Reading a Nanobody Interface, One Edit at a Time

The surface in question is a mixed one: a greasy patch built from strands and a helix, bordered by loops that carry several acidic side chains. It belongs to a DUF6894 family protein from Methylobacterium (the sequence shown may be one domain of it), and the binder covering it is a nanobody of 120 residues. Every structure and every binding outcome below is computed by a structure prediction model; nothing here has been measured in a lab.

Target sequence: MVQRFHFDLTNGEELIRDTEGIEASGPDEAIEEARAALADVRGNEDAAVPTEGWQLIIRDASGVTLKAISLDDVH
Starting binder sequence: QVQLVESGGGLVQPGGSLRLSCAASGFTFSDHPLSWVRQAPGEGFEWVSSILVSGRTNDGDSAKGRFTTSRDDAKNTLYLQMSNLQPEDTGVYYCATLRYHALRFIPDSWGQGTQVTVSS

The two are predicted to dock like this:
Amino acid sequence: MVQRFHFDLTNGEELIRDTEGIEASGPDEAIEEARAALADVRGNEDAAVPTEGWQLIIRDASGVTLKAISLDDVH
Amino acid sequence: QVQLVESGGGLVQPGGSLRLSCAASGFTFSDHPLSWVRQAPGEGFEWVSSILVSGRTNDGDSAKGRFTTSRDDAKNTLYLQMSNLQPEDTGVYYCATLRYHALRFIPDSWGQGTQVTVSS
Repeated sequence: MVQRFHFDLTNGEELIRDTEGIEASGPDEAIEEARAALADVRGNEDAAVPTEGWQLIIRDASGVTLKAISLDDVH
Repeated sequence: QVQLVESGGGLVQPGGSLRLSCAASGFTFSDHPLSWVRQAPGEGFEWVSSILVSGRTNDGDSAKGRFTTSRDDAKNTLYLQMSNLQPEDTGVYYCATLRYHALRFIPDSWGQGTQVTVSS
């Protein structure tokens, strides 16, 4: 079974919605994919993604928040 | 229809300055993060800078300490102030909208570019 998950960003005042999202088999896989993508943001990617003071919000297709990850903590 | 039009390019001596503008139309400018991207002759595209809807900027290595990116949402215009220009800064400079997808910002709509030439 394939489900769709979204990686929104927020700092409490601004919200950057991930409208397309990604496909994963379930919540645990979506969270693991988010953690892998965060690791890449620091090392190899365009520095456009905001970090200090921001959170990654992982939500399902119904809009339910599964996890919030602070971008301050990403090494 | 989305349109982005760059202007302000030209010929300048090493050490000189230029200010580029990008006039936007056909979309809600204030809702979109934006980017400057350049292409030197015979080379691929290089990210110069990006600016979020809040006005927060991120600069590529080539821009740090020399270029300043800003936006004026009332005028639907993106700016790039360049200083201390060197011959390696020569190229076509493009304005682009950014699309967010899964922790990446990706250029979406592009202008036609404005030529910057730094030569003695």

Residues are numbered sequentially along each chain as shown, not by an antibody scheme. In the starting model, the binder's third loop (CDR3) does most of the work. Its Tyr100 and Leu103 reach the greasy patch around the target's Phe7, Leu9, Ile16 and Leu38, and its Phe105 lies against Ile16, Ala48 and Val49. Its Arg99 and Arg104 pair with the target's Glu20 and Glu45. The second loop (CDR2) adds polar contacts, and Trp47, from the framework, rests on Asp46 and Ala47. Each round makes one edit to the best design so far, called the template.

1. Ser54 sits in the binder's CDR2, where it hydrogen-bonds to the target's Glu14 and rests against it. Can the S54A variant out-bind the template? No, it is predicted to tie, and the template stays as it was. Ala54 still touches Glu14 but has no hydroxyl to bond with, so that hydrogen bond probably adds little here.

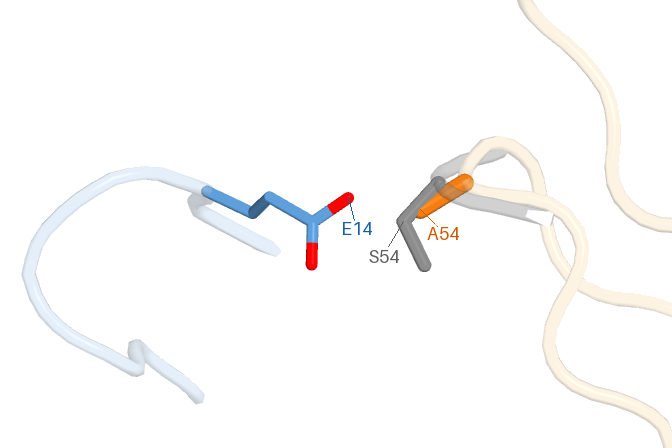
Close-up of S54A with the target's Glu14; the old side chain is gray, the new one orange and the target's residue blue. The close-ups each come from a single predicted structure, whose polar contacts are dashed; the discussion ignores those that don't recur across predictions.

2. His101, in the binder's CDR3, lies against the target's Glu20 and Gly21. Suppose H101Y were introduced. What would happen to binding? It would probably weaken, so the template is kept. The prediction gives Tyr101 no dependable position. The larger ring may simply fit poorly in the space that histidine fills.

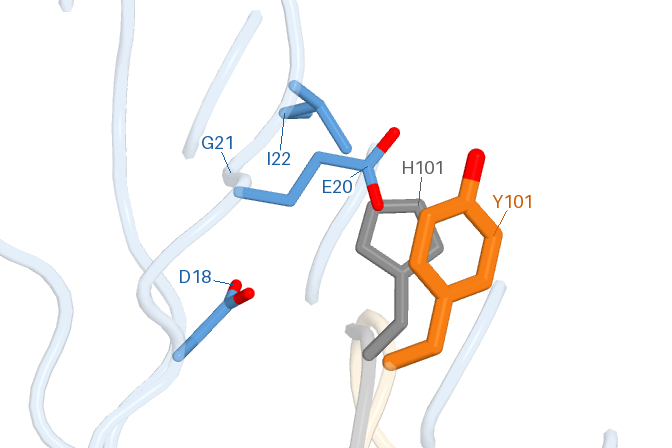
Close-up of H101Y with the target's Asp18, Glu20, Gly21 and Ile22.

3. The binder's Tyr100 hydrogen-bonds through its side chain to the backbone of the target's Phe7, and it touches Leu9, Ile16, Arg17 and Asp18. With Y100R, is binding to the target tightened or loosened? Loosened, and by a wide margin, according to the prediction; the edit is dropped. Arg100 cannot be placed with any certainty. A likely reason is that arginine swaps an aromatic ring for a charged chain beside greasy residues.

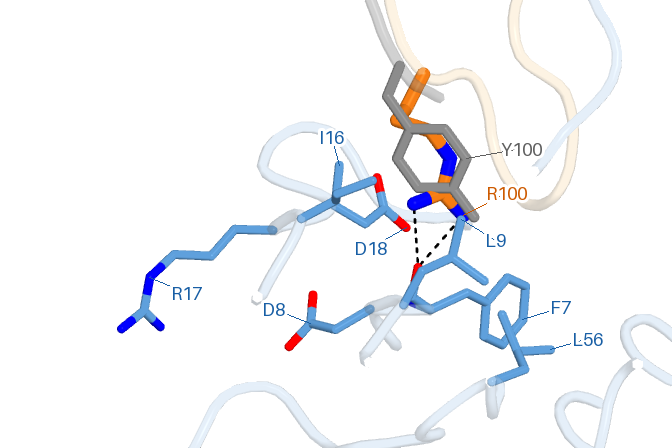
Close-up of Y100R with the target's Phe7, Asp8, Leu9, Ile16, Arg17, Asp18 and Leu56.

4. Phe105, near the end of the binder's CDR3, rests on the target's Ile16, Ala48 and Val49. Does F105V make this a better binder? No, a worse one, by prediction, and the template does not change. No trustworthy placement emerges for Val105. Valine is still greasy but much smaller, so it may fill this site poorly.

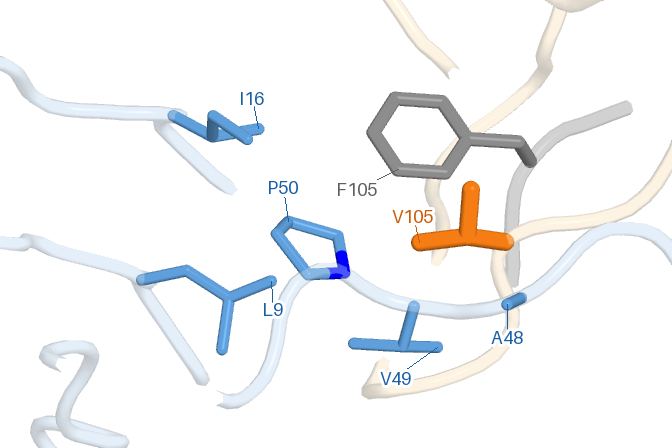
Close-up of F105V with the target's Leu9, Ile16, Ala48, Val49 and Pro50.

5. The binder's Ala102 touches the target's Phe7. Can the A102H variant out-bind the template? No, the two are predicted to come out level, and the template stands. His102 turns up against the target's Ile22 instead. Nearby, the binder's Arg104 gains a salt bridge with the target's Asp46, while the binder's Leu103 loses its contact with Phe7. These gains and losses may roughly cancel.

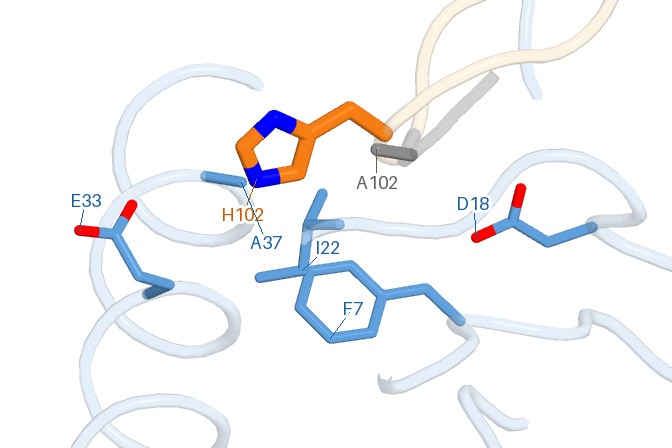
Close-up of A102H with the target's Phe7, Asp18, Ile22, Glu33 and Ala37.

6. In the binder's CDR2, the side chain of Asn58 hydrogen-bonds to the backbone of the target's Ala47. Suppose N58T were introduced. What would happen to binding? It would likely improve, so Thr58 is carried forward in a new template. Yet Thr58 only grazes the target's Ala48, and the binder's Phe105 no longer rests on that residue. The visible contacts shrink, so they do not explain the predicted gain.

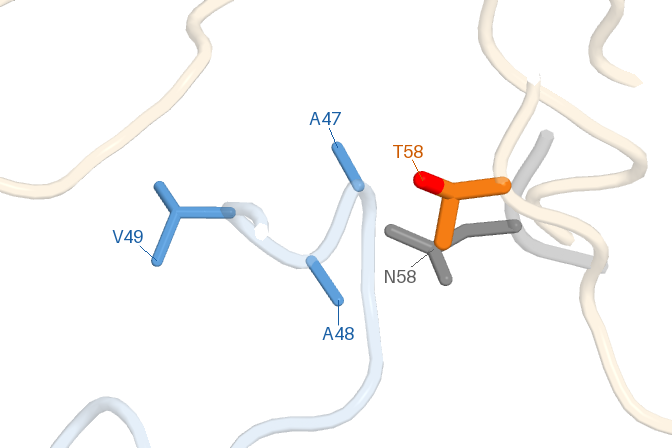
Close-up of N58T with the target's Ala47, Ala48 and Val49.

7. Leu103, in the binder's CDR3, is surrounded by the target's Phe7, Ala37, Leu38 and Leu56. With L103R, is the hold on the target tightened or loosened? Loosened severely, the prediction says, and the template is unchanged. Arg103 has no reliable position. The probable trouble is a positive charge placed among greasy side chains that offer it no partner.

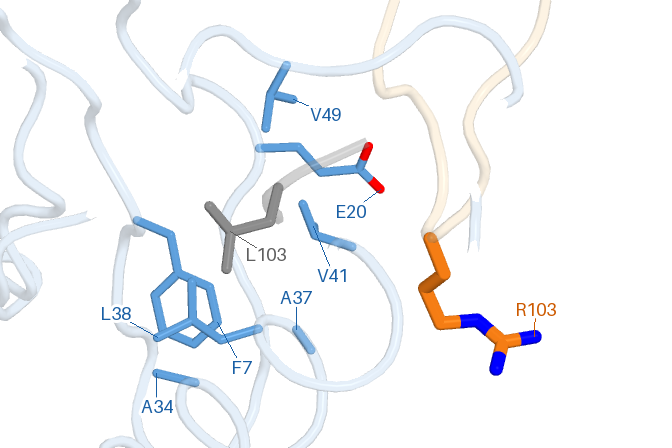
Close-up of L103R, laid onto the earlier design's pose, with the target's Phe7, Glu20, Ala34, Ala37, Leu38, Val41 and Val49.

8. The binder's Arg56, in CDR2, forms a salt bridge with the target's Glu14. Does R56T make this a better binder? Yes, it is predicted to, and Thr56 joins Thr58 in the new template. Thr56 has only a faint contact with Glu14, and the binder's Ser54 no longer rests on that residue. Elsewhere, the binder's His101 gains a hydrogen bond to the target's Asp18. That bond may help, but with a salt bridge lost, the contacts leave the improvement largely unexplained.

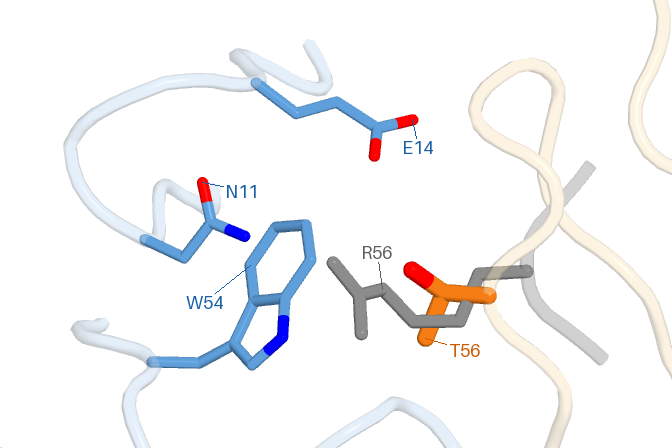
Close-up of R56T with the target's Asn11, Glu14 and Trp54.

9. Tyr100 of the binder still bonds to the backbone of the target's Phe7 and touches Leu9, Ile16, Arg17 and Asp18. Can the Y100D variant out-bind the template? No, it is predicted to fall far short, and the template is kept. Asp100 has no settled place in the model. Aspartate offers no ring to the greasy residues, and its negative charge would probably be unwelcome near the target's own Asp18.

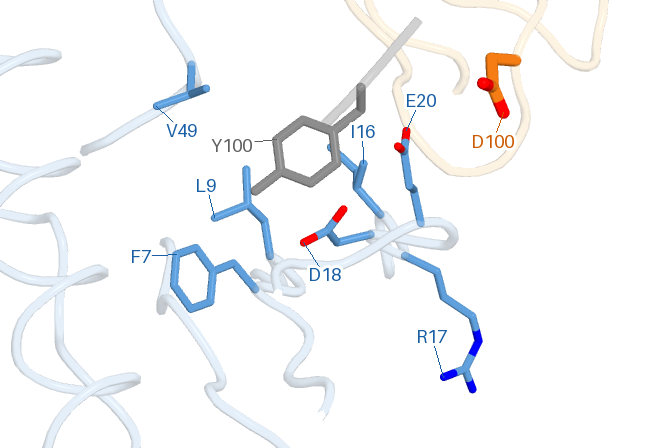
Close-up of Y100D, laid onto the earlier design's pose, with the target's Phe7, Leu9, Ile16, Arg17, Asp18, Glu20 and Val49.

10. At the start of the binder's CDR3, Arg99 has only a light touch on the target's Glu20 in the current template. Suppose R99P were introduced. What would happen to binding? It would probably weaken a great deal, so Arg99 stays. Pro99 is not placed with confidence. Proline is uncharged and restricts the backbone, so it may disturb the loop as well as remove a positive charge near an acid.

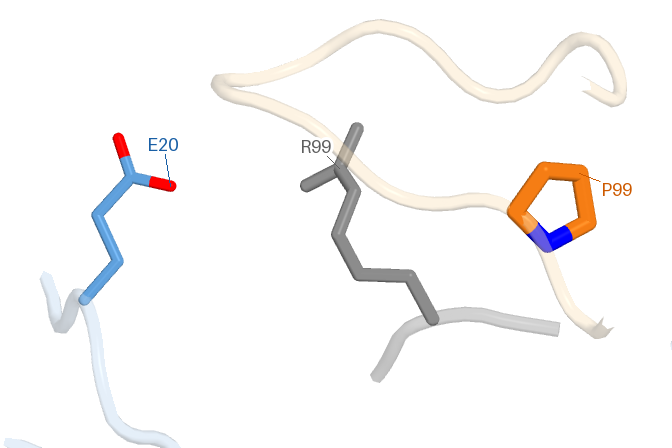
Close-up of R99P, laid onto the earlier design's pose, with the target's Glu20.

11. The binder's Ala102 touches the target's Phe7, and its backbone hydrogen-bonds to Asp18. With A102Y, is binding tightened or loosened? Much looser, by prediction, and the edit goes no further. On paper Tyr102 gains plenty: it touches the target's Phe7, Ile22 and Ala37 and hydrogen-bonds to both the side chain and the backbone of Glu33. Against that, the binder's Leu103 loses Phe7, and its Asp61 comes close to the target's Glu45, a like charge. The same Leu103 loss came with A102H, which held level, so it cannot explain the drop by itself. The bulk of tyrosine may be the difference.

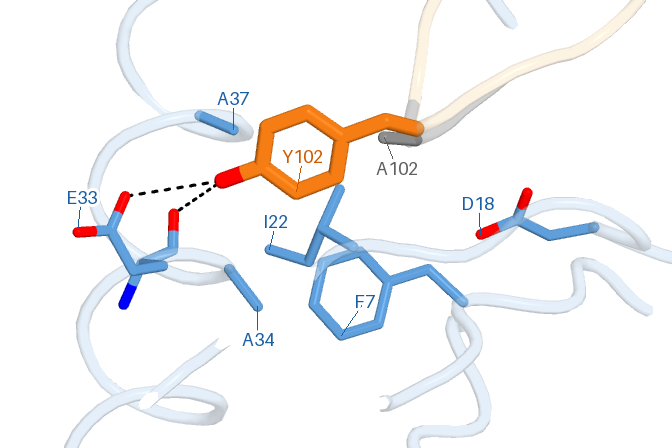
Close-up of A102Y with the target's Phe7, Asp18, Ile22, Glu33, Ala34 and Ala37.

12. In this template the binder's Arg104 forms a salt bridge with the target's Asp40. Does R104Y make this a better binder? No, a worse one is expected, and the template remains. Tyr104 does hydrogen-bond to Asp40 and rest on the target's Val41, while the binder's Thr58 settles against Ala48. Losing a positive charge beside an acid probably costs more than these contacts return.

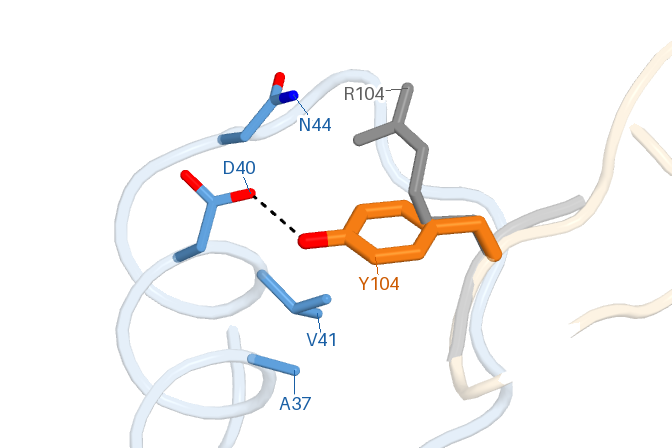
Close-up of R104Y with the target's Ala37, Asp40, Val41 and Asn44.

13. Ser50, at the base of the binder's CDR2, makes only glancing contact with the target's Ala47. Can the S50I variant out-bind the template? No, it is predicted to fall short, and Ser50 is retained. Ile50 rests on the target's Ala48, but the binder's Trp47 loses its contact with Asp46. The bulkier side chain may be crowding its neighbors.

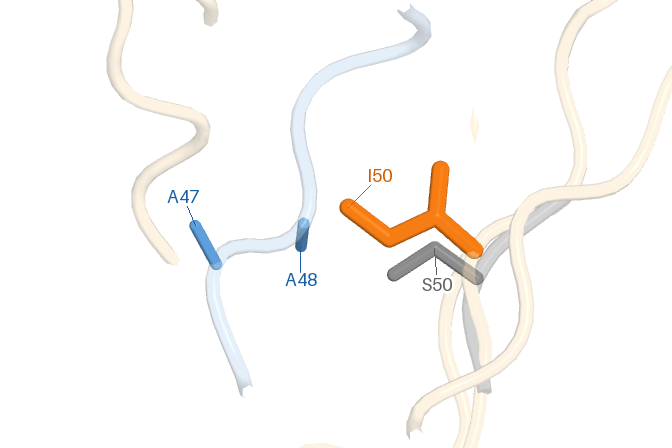
Close-up of S50I with the target's Ala47 and Ala48.

14. The binder's Phe105 now rests on the target's Val49 alone. Suppose F105L were introduced. What would happen to binding? It would likely improve by a large margin, and Leu105 joins Thr58 and Thr56 in the new template. Leu105 touches the target's Ala47 and Val49, and its backbone hydrogen-bonds to the backbone of Ala47. The binder's Trp47 gains contact with Arg42 and a backbone-to-backbone bond with Asn44, and its Leu98 reaches Ala47; His101 loses its bond to Asp18. Leucine is greasy and lies between valine and phenylalanine in size, which may suit this site best.

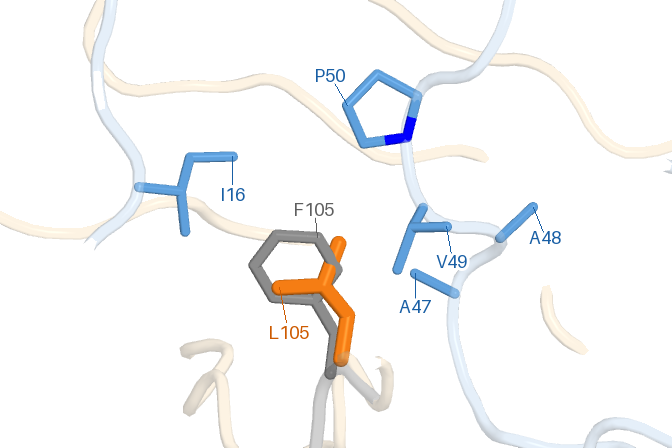
Close-up of F105L with the target's Ile16, Ala47, Ala48, Val49 and Pro50.

15. Leu103 of the binder now touches the target's Phe7, Ala34, Ala37, Leu38 and Leu56. With L103D, is binding tightened or loosened? Loosened drastically, the prediction suggests, so Leu103 stays. Asp103 finds no clear position. As with arginine here, a charge among greasy neighbors is the likely problem, and this time the charge is negative.

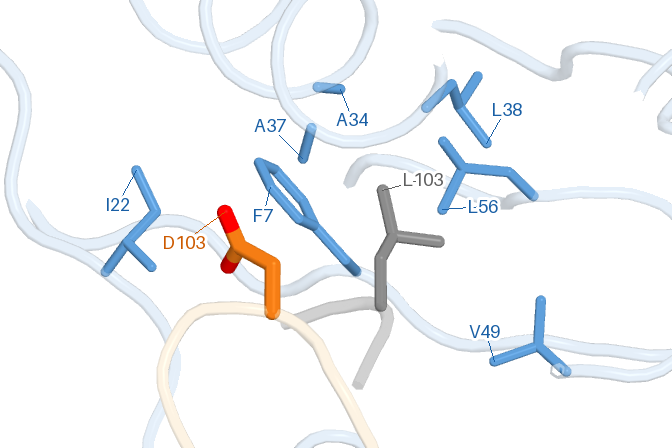
Close-up of L103D, laid onto the earlier design's pose, with the target's Phe7, Ile22, Ala34, Ala37, Leu38, Val49 and Leu56.

16. The binder's Tyr100 keeps its bond to the backbone of the target's Phe7 and its contacts with Leu9, Ile16, Arg17 and Asp18. Y100F removes only the hydroxyl. Does it make a better binder? No, a far worse one, by prediction, and the template holds. Phe100 still touches Leu9, Ile16 and Asp18, but the bond to Phe7 is gone. The binder's Leu52 also loses Ile16, and its Ala102 loses both Phe7 and the backbone bond to Asp18. The ring alone is apparently not enough; the hydroxyl seems to matter too.

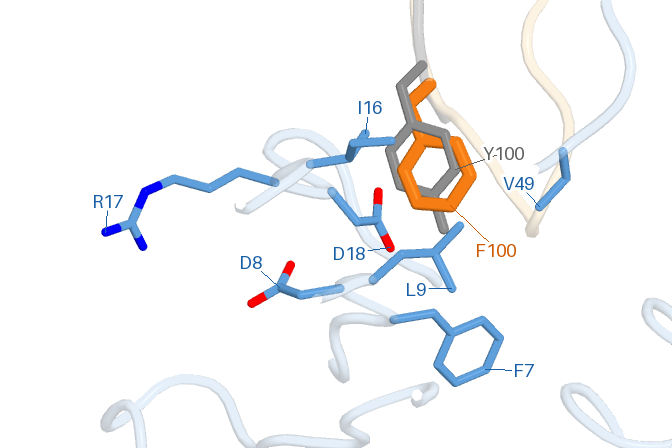
Close-up of Y100F with the target's Phe7, Asp8, Leu9, Ile16, Arg17, Asp18 and Val49.

17. S50I returns, this time on the template that carries Leu105. The binder's Ser50 lightly touches the target's Ala47 and Ala48. Can the variant out-bind the template now? No, it is predicted to fall far short, and Ser50 remains. Ile50 has no dependable placement. Bulk is again the likely fault, perhaps because this interface has less room to spare.

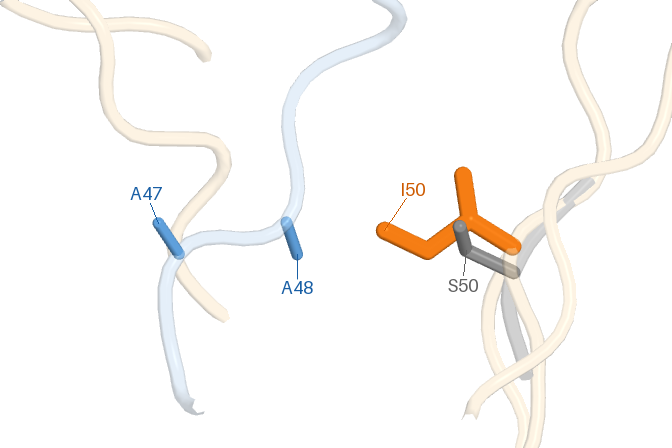
Close-up of S50I with the target's Ala47 and Ala48.

18. The binder's Val53, in CDR2, just brushes the target's Glu14. Suppose V53A were introduced. What would happen to binding? Probably little change at all, and the template is kept. Ala53 has no lasting contact with the target. The binder's Thr56 gains a hydrogen bond to Glu14 while its Leu52 loses touch with the same residue, a trade that may come out even.

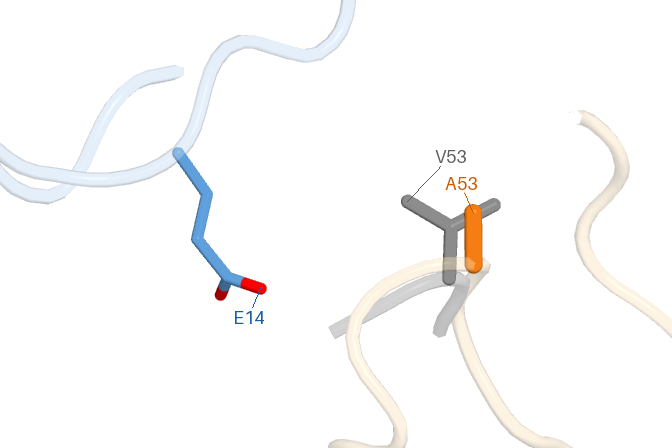
Close-up of V53A with the target's Glu14.

19. The binder's Ser54 now holds the target's Glu14 in three ways: a backbone hydrogen bond, a side-chain hydrogen bond and direct packing. With S54G, is binding tightened or loosened? Seemingly neither, by prediction, so the template is unchanged. Gly54 keeps only the backbone bond. As with alanine at this position, the serine side chain appears dispensable.

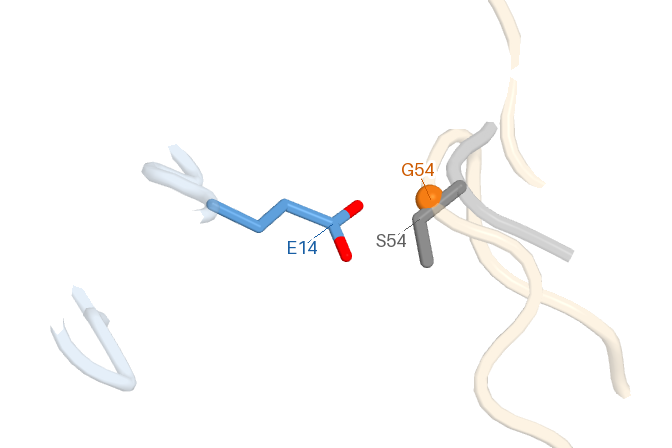
Close-up of S54G with the target's Glu14.

The best design overall therefore carries three edits, N58T, R56T and F105L, and is predicted to bind far better than the starting binder.

Final binder sequence: QVQLVESGGGLVQPGGSLRLSCAASGFTFSDHPLSWVRQAPGEGFEWVSSILVSGTTTDGDSAKGRFTTSRDDAKNTLYLQMSNLQPEDTGVYYCATLRYHALRLIPDSWGQGTQVTVSS

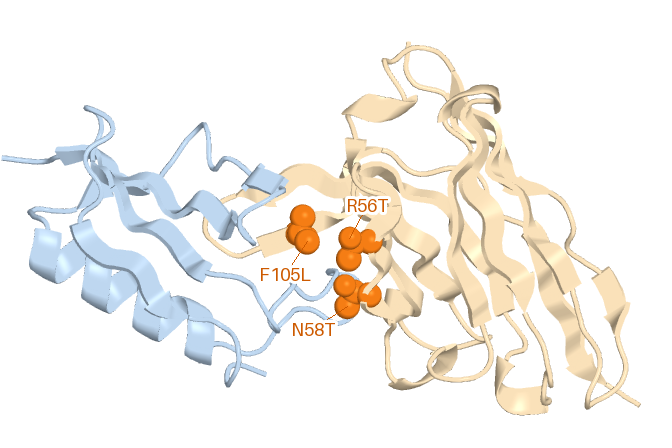
The whole final complex, with the target in pale blue, the binder in pale orange, and the side chains that differ from the start shown as orange spheres.

What does this target want from a binder? The predictions favor a CDR3 that matches the greasy patch closely. Position 100 wants tyrosine: arginine, aspartate and even phenylalanine are all predicted to be far worse, so both ring and hydroxyl seem to count. Position 103 wants a greasy side chain such as leucine, and either charge is heavily penalized. Position 105 also wants a greasy residue, but size matters, with leucine ahead of phenylalanine and phenylalanine ahead of valine.

Around that core, the predictions favor arginine at 99 and 104, close to the target's acidic residues, though only one replacement was tried at each. Histidine at 101 is preferred to tyrosine. Position 102 tolerates alanine or histidine but not tyrosine, and position 50 favors small serine over isoleucine.

The Glu14 side of the interface is more forgiving. Positions 53 and 54 accept smaller side chains with little predicted change. Threonine is favored at 56 and 58 even though each edit gave up a polar contact, and the reason remains open. That is a useful caution: A102Y gained contacts and fared far worse, while N58T lost them and fared better, so a count of contacts is a poor guide by itself. What to avoid is clearer: charge in the greasy patch, bulk at positions 50 and 102, and proline at 99.